Student: Which surface of the target, a bacterial DUF4440 domain-containing protein, does this antibody Fv cover?

Target: MKYLLTIVMLSCLHVAVAQTKDEAAVGRAVESLRKAMIAADKAELSRLTAEKLSYGHSSGKVEDKAAFIQSLVSGQSDFVTIDLTDQTIAVTGGTAIVRHTLSAKSNDGGKPGTVHLHIMLAWSKEGGQWKLAGRQAVKIPQQ

Starting design: VH: QVQLQHSGGGLEQPGGSLRISCAASGFTVREHWMSWVRQAPGKGLQWVSTITKAGGGTHYADSVRGRFTVSRDTSKNMVYLQMNSLRVEDTALYYCVKNYHSLDFWGQGTLVTVSS VL: DIQMTQSPATLSVSPGETVTLSCRASQSISEYLAWYRHKAGQAPMILVSGASTRASGAPARFSGSGYGTEFTLTITSLQSEDFAVYYCLQYNNIRRTFGQGTKVEVK

The two are predicted to dock like this:
């Protein structure tokens, strides 16, 4: 009787620790993506994204991995700063959903601007690494 | 204090090659867009090329595409314009320009002369 | 490419006068227009960006206005250093284009 309850409690502890580690790993991947987007770092952007990435803009435009990376590298998309707030991370197995508010200074095509969006990120664990599989931005409903 | 120091100008023949250089101080070229703008004798200003931050994005005016290459050496904080297949109409004073919104800080320029 | 047309080509005026220079774009560039003063033997100097924002270090006598396709630069009380060529630049896209210039010369 006591040994069965001990085994169940120990198993629940292992599950809780694994989810905490995955949440921390996804959080680090989000931060790495933020930095890579600001720097337009092609190697890091490629490392952090899945081969079948679907990247949705608030305009409704959707880019694949190659187009997303080239848009940043060419300067057609250019983030000067990115501030992420109100972030939540939900891990279920090998999938993570991240939501946050993005506030940014931009310089798209050499034109300064500001961006304020609600973002959803879908991360997939591939070979022990979290890779961005999907992103959708929407405009914040506003007065 | 931002400074842009030019070098490498001179005389070339049509069909020749020349590399002009711009040494930056007071900022890191890796973190900024850099442009080349030229002025031919008796003419107005013409944008020639731009290199974006991180070095992956290069853009050219149609008149120089395929002949000119903009690049940089971040370890030396330098920007370069390699000019190949030079033509007489490439004769101009070439300015290196730091981009912030528009073309907001200019070097003094270097003269490139192409004549037979 | 976006074509920028400046007028007049040349303006002959006396020191102390107020002048207005014009710049027209072949398509809307919103507010993404800059003005430069270019004196012979010197690098161009930015005067205005964003159509109406005076650049840091530009004298207060310079003011810009406009939106879309039509833009003006006004110089109040012309000084001796203002006898120069003036250029507008569109930066609505990466492929920048300048106007052909307006020469402001002493009468």
């Amino acid at each position: 009787m006591k040994y069965l309850l001990t085994i169940v409690m120990l198993s629940c502890l292992h599950v809780a620790v694994a989810q905490t580690k995955d949440e921390a790993a996804v959080g680090r991947a989000v931060e790495s993506l933020r930095k890579a987007m600001i720097a337009a770092d092609k190697a890091e952007l490629s490392r952090l994204t899945a081969e079948k990435l679907s990247y949705g803009h608030s305009s409704g435009k959707v880019e694949d991995k190659a187009a997303f990376i080239q848009s940043l590298v060419s300067g057609q998309s250019d983030f000067v700063t990115i501030d992420l707030t109100d972030q939540t991370i939900a891990v279920t197995g090998g999938t993570a959903i991240v939501r946050h508010t993005l506030s940014a200074k931009s310089n798209d095509g050499g034109k300064p601007g500001t961006v304020h969006l609600h973002i959803m990120l879908a991360w997939s664990k591939e070979g022990g690494q979290w890779k961005l599989a999907g992103r959708q931005a929407v405009k914040i409903p506003q007065q | 204090q931002v400074q842009l120091q030019h070098s490498g100008g001179g005389l070339e023949q049509p069909g020749g090659s020349l590399r002009i250089s711009c040494a930056a101080s007071g900022f890191t070229v890796r973190e900024h867009w850099m442009s080349w703008v030229r002025q031919a004798p008796g003419k107005g200003l013409q944008w020639v090329s731009t290199i974006t931050k991180a070095g992956g994005g290069t853009h050219y005016a149609d008149s120089v595409r395929g002949r000119f290459t903009v690049s940089r050496d971040t370890s030396k904080n330098m920007v370069y314009l390699q000019m190949n297949s030079l033509r007489v109409e490439d004769t101009a004073l070439y300015y290196c320009v730091k981009n912030y919104h528009s073309l907001d800080f200019w070097g003094q320029g270097t003269l490139v002369t192409v004549s037979s | 490419d976006i074509q920028m047309t400046q007028s007049p080509a040349t303006l002959s005026v006396s020191p102390g006068e107020t002048v207005t220079l014009s710049c027209r774009a072949s398509q809307s560039i919103s507010e993404y227009l800059a003005w430069y003063r270019h004196k012979a033997g010197q690098a161009p100097m930015i005067l205005v960006s964003g159509a109406s924002t005076r650049a840091s270090g530009a004298p207060a006598r310079f003011s810009g206005s406009g939106y879309g396709t039509e833009f003006t630069l006004t110089i109040t009380s012309l000084q001796s250093e203002d006898f120069a060529v003036y250029y507008c630049l569109q930066y609505n896209n990466i492929r920048r284009t300048f106007g052909q210039g307006t020469k402001v010369e002493v009468k």

Tutor: Mostly loops, bordered by short helical stretches and a bit of strand. The site takes in I38 to A40, much of V73 to V80, and the loop from N107 to P112. Numbering is sequential along each chain; H: marks the heavy chain, L: the light chain, and target residues have no prefix. All structures and outcomes here are model predictions, and experiments might disagree.

Student: What happens with G to D at position H:56? This CDR-H2 glycine only grazes V73.

Tutor: Predicted binding is improved, and the variant becomes the reference, the design against which we compare. H:D56 forms a salt bridge with K42, H:R30 gains a hydrogen bond to the A39 backbone, and H:A54 packs against V73. The side chain probably helps by reaching surface that glycine cannot.

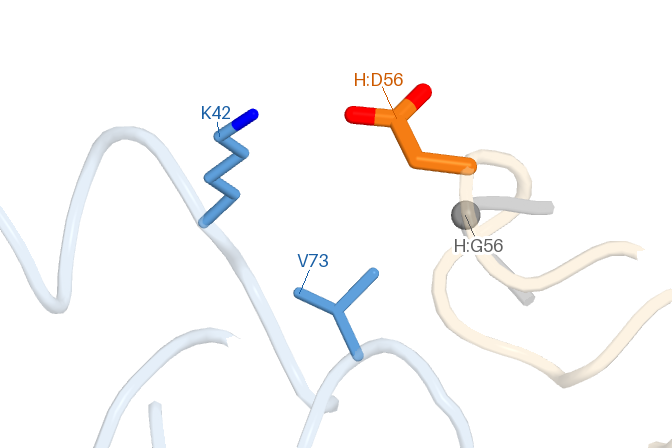
G to D at H:56 beside K42 and V73, with the old side chain gray, the new one orange and target residues blue. Throughout, dashed lines are the polar contacts of just the one model drawn; the discussion ignores those that don't recur across predictions.

Student: H:T52, in the same loop, hydrogen-bonds to the V73 backbone. What about T to L at position H:52?

Tutor: Predicted binding is essentially unchanged, so threonine stays. Leucine gives up that bond but rests against S74, while L:I94 picks up G75. The packing may offset the lost bond.

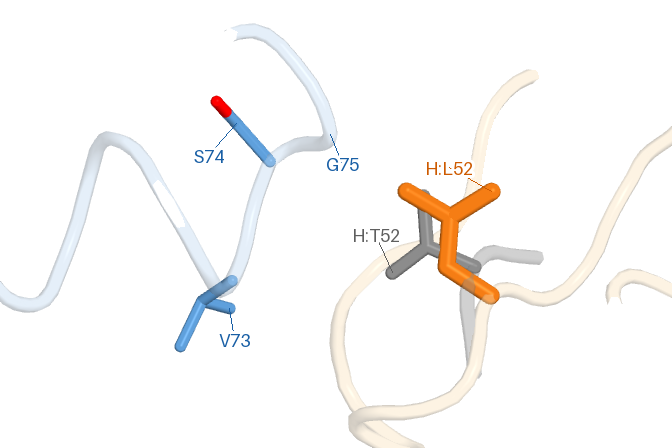
T to L at H:52, with V73, S74 and G75.

Student: And K to R at position H:53? The lysine bonds to the backbone of I38 and F79 and forms a salt bridge with D78.

Tutor: This variant is more likely to bind, by the model, and is the new reference. Arginine keeps those interactions and also packs against D78 and V80, plausibly because its flat guanidinium offers more surface with the same charge.

Elsewhere, H:G57 regains a backbone hydrogen bond with V73 present in the starting design, L:Y91 meets K111, and L:I94 meets Q76. The hydrogen bonds from H:R30 and H:T52 go, as does the packing of H:W33 on D78.

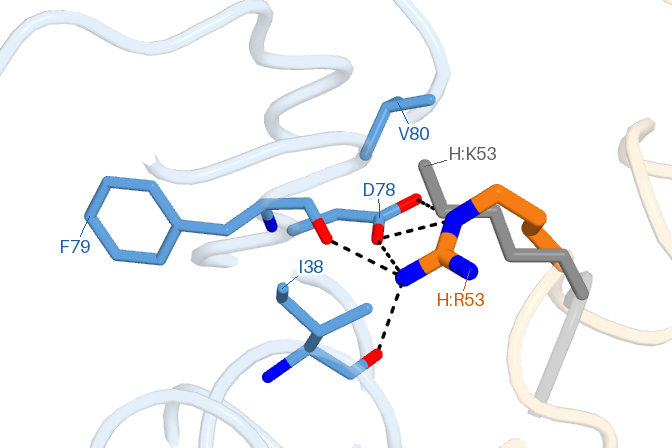
K to R at H:53 near I38, D78, F79 and V80, with the old binder overlaid on the new pose.

Student: Take G to D at position H:57 together with Y to D at position L:91. The glycine has that bond to V73, and the CDR-L3 tyrosine lies against K111.

Tutor: The pair is strongly disfavored by the calculation, and we keep the reference. The model cannot place the antibody reliably, so there are no new contacts to read. Aspartate might crowd the close backbone approach at H:57, or the ring at L:91 might be missed; this step cannot separate the two.

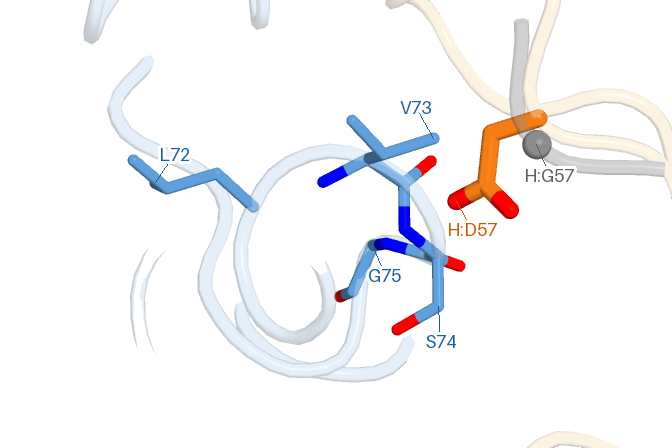
G to D at H:57, overlaid on the earlier pose beside L72, V73, S74 and G75.

Student: H:T52 now just brushes V73, S74 and G75. How does T to N at position H:52 fare?

Tutor: Predicted binding is sharply reduced, with no dependable pose, and the mutation is dropped. Size alone is a poor explanation, since leucine is tolerated in the earlier background. Perhaps a polar amide fits badly here.

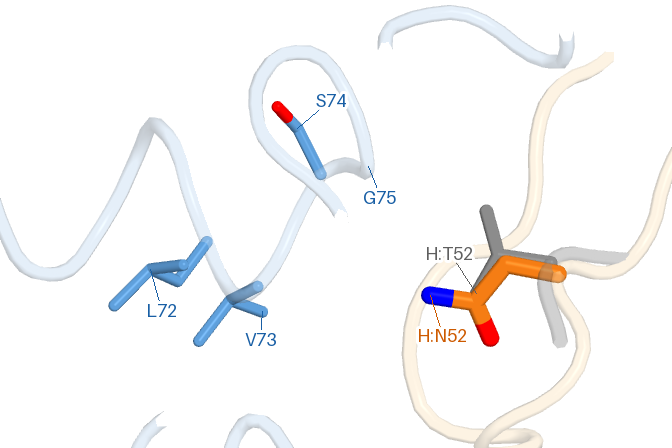
T to N at H:52, overlaid on the earlier pose with L72, V73, S74 and G75.

Student: What about R to T at position H:53 with Y to L at position H:100? The arginine engages I38, D78, F79 and V80, and the CDR-H3 tyrosine packs against P112.

Tutor: That design is far less likely to bind, by the model, so neither mutation is kept. Threonine hardly reaches D78 and leucine only skims P112, although H:A54 and H:D56 settle against V73. I suspect the loss of arginine's salt bridge and backbone bonds, but both positions change at once.

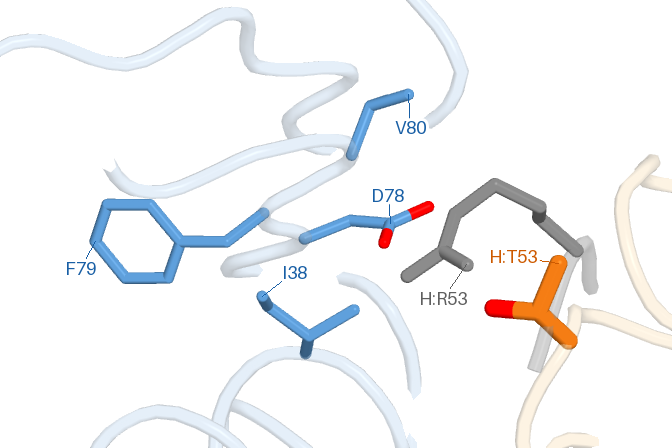
R to T at H:53, with I38, D78, F79 and V80.

Student: Consider D to F at position H:56 with Y to F at position H:100. In this reference the aspartate only grazes A40 and V73, and the tyrosine rests on P112.

Tutor: The combination is favored by the calculation, and both mutations enter the reference. H:F56 packs against A40, while H:F100 has just a faint contact with P112. A nonpolar ring against alanine's methyl group is a plausible gain, especially as the aspartate no longer shows its bridge to K42. Still, neither mutation is tested alone.

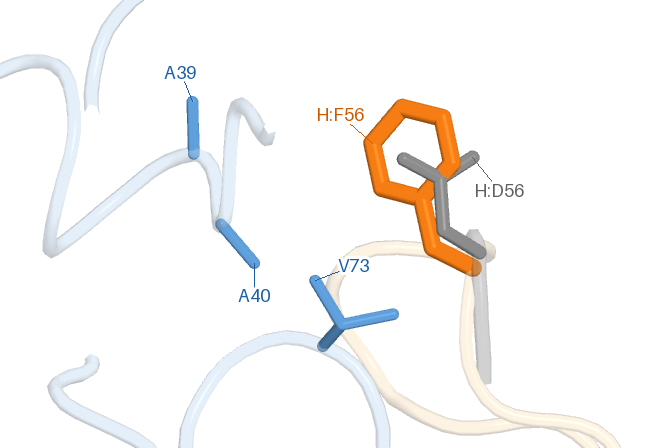
D to F at H:56, with A39, A40 and V73.

Student: H:W33 in CDR-H1 lies on G75, G109 and G110 and hydrogen-bonds to D78, while L:R96 bonds to the G109 backbone. What follows from W to H at position H:33 plus R to S at position L:96?

Tutor: Predicted binding is greatly reduced, and the reference stands. Histidine packs against D78 and bonds to the N107 backbone, but no longer covers the glycines. Serine makes no lasting contact. H:F100 and H:H101 gain packing on P112, while L:I94 leaves Q76. Both mutations loosen the hold on G109, so either could contribute.

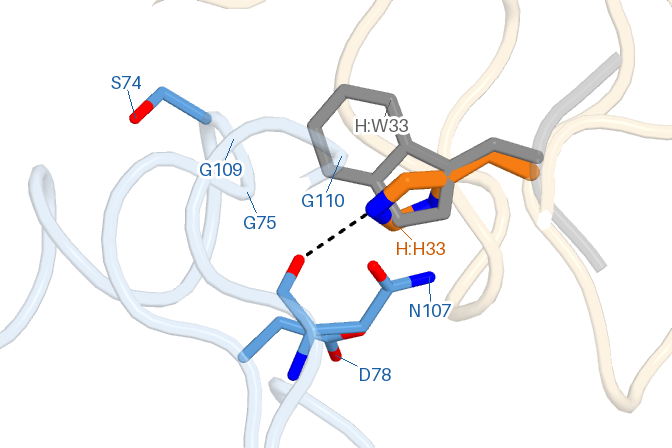
W to H at H:33, with S74, G75, D78, N107, G109 and G110.

Student: And R to Y at position H:53 with R to K at position L:96? The first arginine has its network around D78, the second its bond to G109.

Tutor: This pair is much less likely to bind, by the model, and is set aside. No trustworthy pose emerges. Tyrosine cannot form the salt bridge, and lysine, though still positive, has different reach and bonding geometry. Their shares of the loss are unknown.

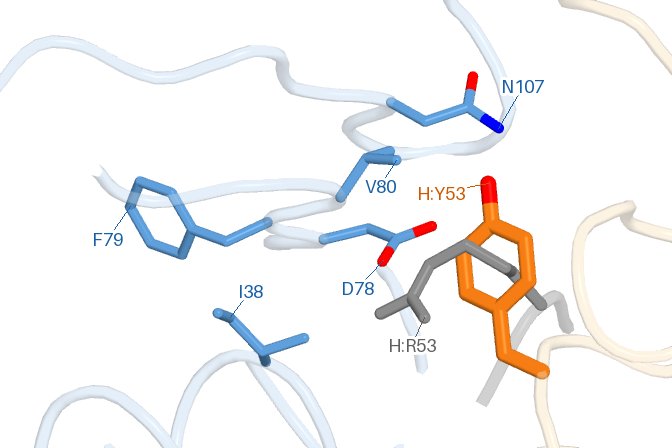
R to Y at H:53, overlaid on the earlier pose with I38, D78, F79, V80 and N107.

Student: What does R to W at position H:53 do alone, replacing those same contacts with I38, D78, F79 and V80?

Tutor: It is heavily disfavored by the calculation, again without a reliable pose, so arginine remains. Here the effect belongs to a single position. Lysine and arginine both fit, which suggests that this site wants a long, positive hydrogen-bond donor and that bulk is no substitute.

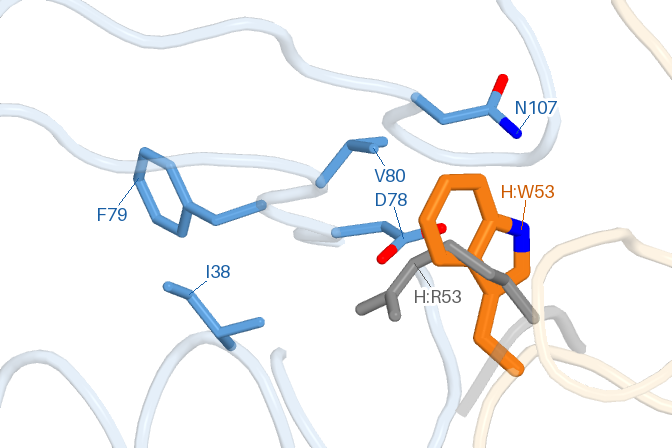
R to W at H:53, overlaid on the earlier pose with I38, D78, F79, V80 and N107.

Student: How about G to A at position H:57, where the glycine bonds backbone to backbone with V73?

Tutor: Predicted binding is reduced by a wide margin, and we retain glycine. Alanine packs against S74, but the V73 bond is gone. Even a methyl group may obstruct the close approach, or the loop may need a conformation that glycine adopts most easily. Either would also fit the result with aspartate.

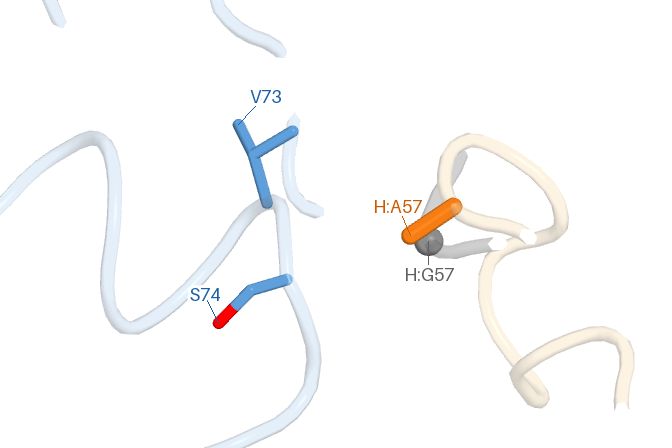
G to A at H:57, with V73 and S74.

Student: Then T to Q at position H:52, where threonine lightly touches V73, S74 and G75?

Tutor: The variant is far less likely to bind, by the model, and is not carried forward. Glutamine hydrogen-bonds to the backbone of V73 and G75, but the pose shifts. H:R53 loses its packing on D78, H:F56 leaves A40, and H:G57 loses its V73 bond. Satisfying the amide seems to come at its neighbors' expense.

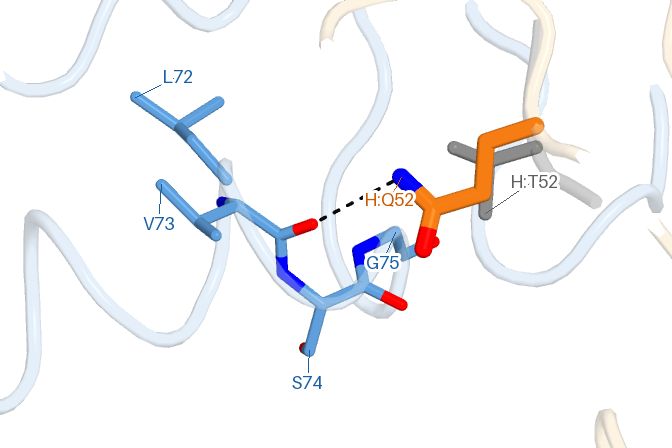
T to Q at H:52, with L72, V73, S74 and G75.

Student: H:F100 makes only glancing contact with P112. What about F to V at position H:100?

Tutor: The calculation has no clear preference, so phenylalanine stays. Valine just brushes N107 and P112. This position appears peripheral, with little need for a ring.

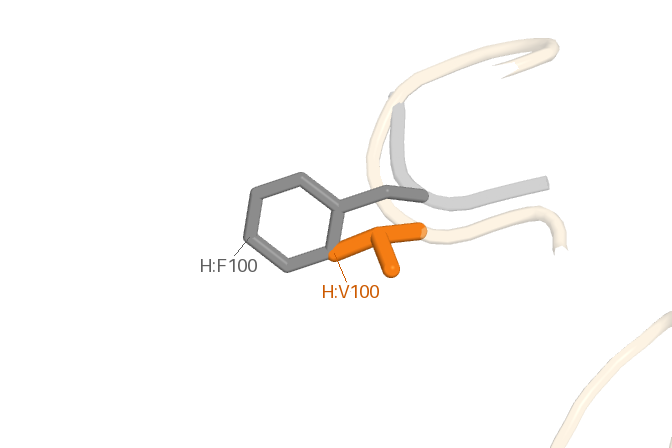
F to V at H:100, with no target residue close enough to be drawn.

Student: And W to Y at position H:33, replacing the tryptophan that covers G75, G109 and G110 and bonds to D78?

Tutor: Predicted binding is greatly reduced, so the reference keeps tryptophan. Tyrosine bonds to D78 and the backbone of G75 and N107, and packs against D78, N107, G109 and G110. Meanwhile H:R53 loses its packing on D78, and L:I94 loses Q76. These contacts do not readily explain so large a drop. The broader indole may simply fit the glycine-rich surface better than tyrosine or histidine.

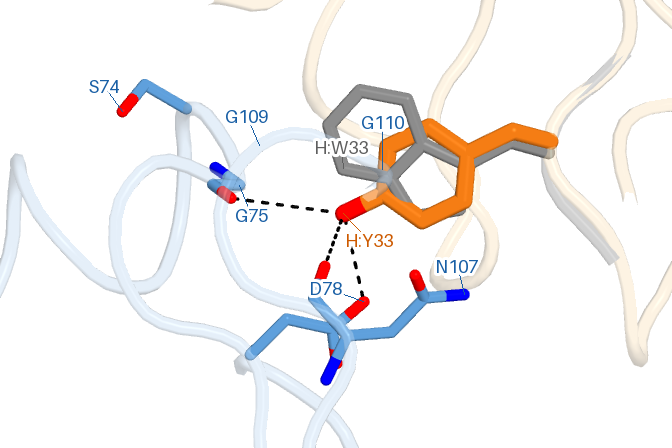
W to Y at H:33, with S74, G75, D78, N107, G109 and G110.

Student: What about H to Y at position H:101? That CDR-H3 histidine skims G110 and P112.

Tutor: Predicted binding is about the same, and histidine is retained. Tyrosine packs against P112, as aromatic rings often do with proline, but this contact at the rim apparently adds little.

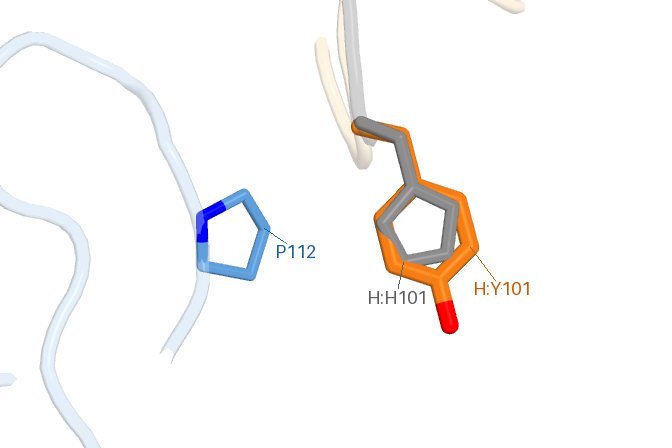
H to Y at H:101, with P112.

Student: Which design comes out best overall?

Tutor: The one carrying H:R53, H:F56 and H:F100. It is far more likely to bind than the starting design, by the model, and its predicted interface is confident.

Its sequence is: VH: QVQLQHSGGGLEQPGGSLRISCAASGFTVREHWMSWVRQAPGKGLQWVSTITRAGFGTHYADSVRGRFTVSRDTSKNMVYLQMNSLRVEDTALYYCVKNFHSLDFWGQGTLVTVSS VL: DIQMTQSPATLSVSPGETVTLSCRASQSISEYLAWYRHKAGQAPMILVSGASTRASGAPARFSGSGYGTEFTLTITSLQSEDFAVYYCLQYNNIRRTFGQGTKVEVK

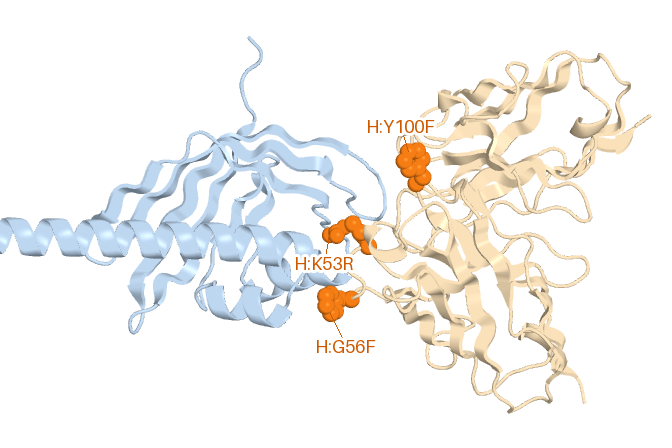
The final complex, with the target pale blue, the binder pale orange and side chains that differ from the start as orange spheres.

Student: So what does this target want from a binder?

Tutor: The predictions favor arginine at H:53 to pair with D78 and reach the I38 and F79 backbone, tryptophan at H:33 over the glycines, and glycine at H:57 against V73. They favor phenylalanine at H:56 against A40, though that evidence comes from a paired mutation. H:52 accepts threonine or, in an earlier background, leucine, while H:100 and H:101 look permissive.

The modelled interface also uses H:H59 at S74, L:Y32, L:Y91 and L:N92 at K111, and L:I94 and L:R96 at G109, none tested individually. The calculation argues against uncharged replacements at H:53, smaller rings at H:33, a side chain at H:57 and amides at H:52, even when these bring new contacts.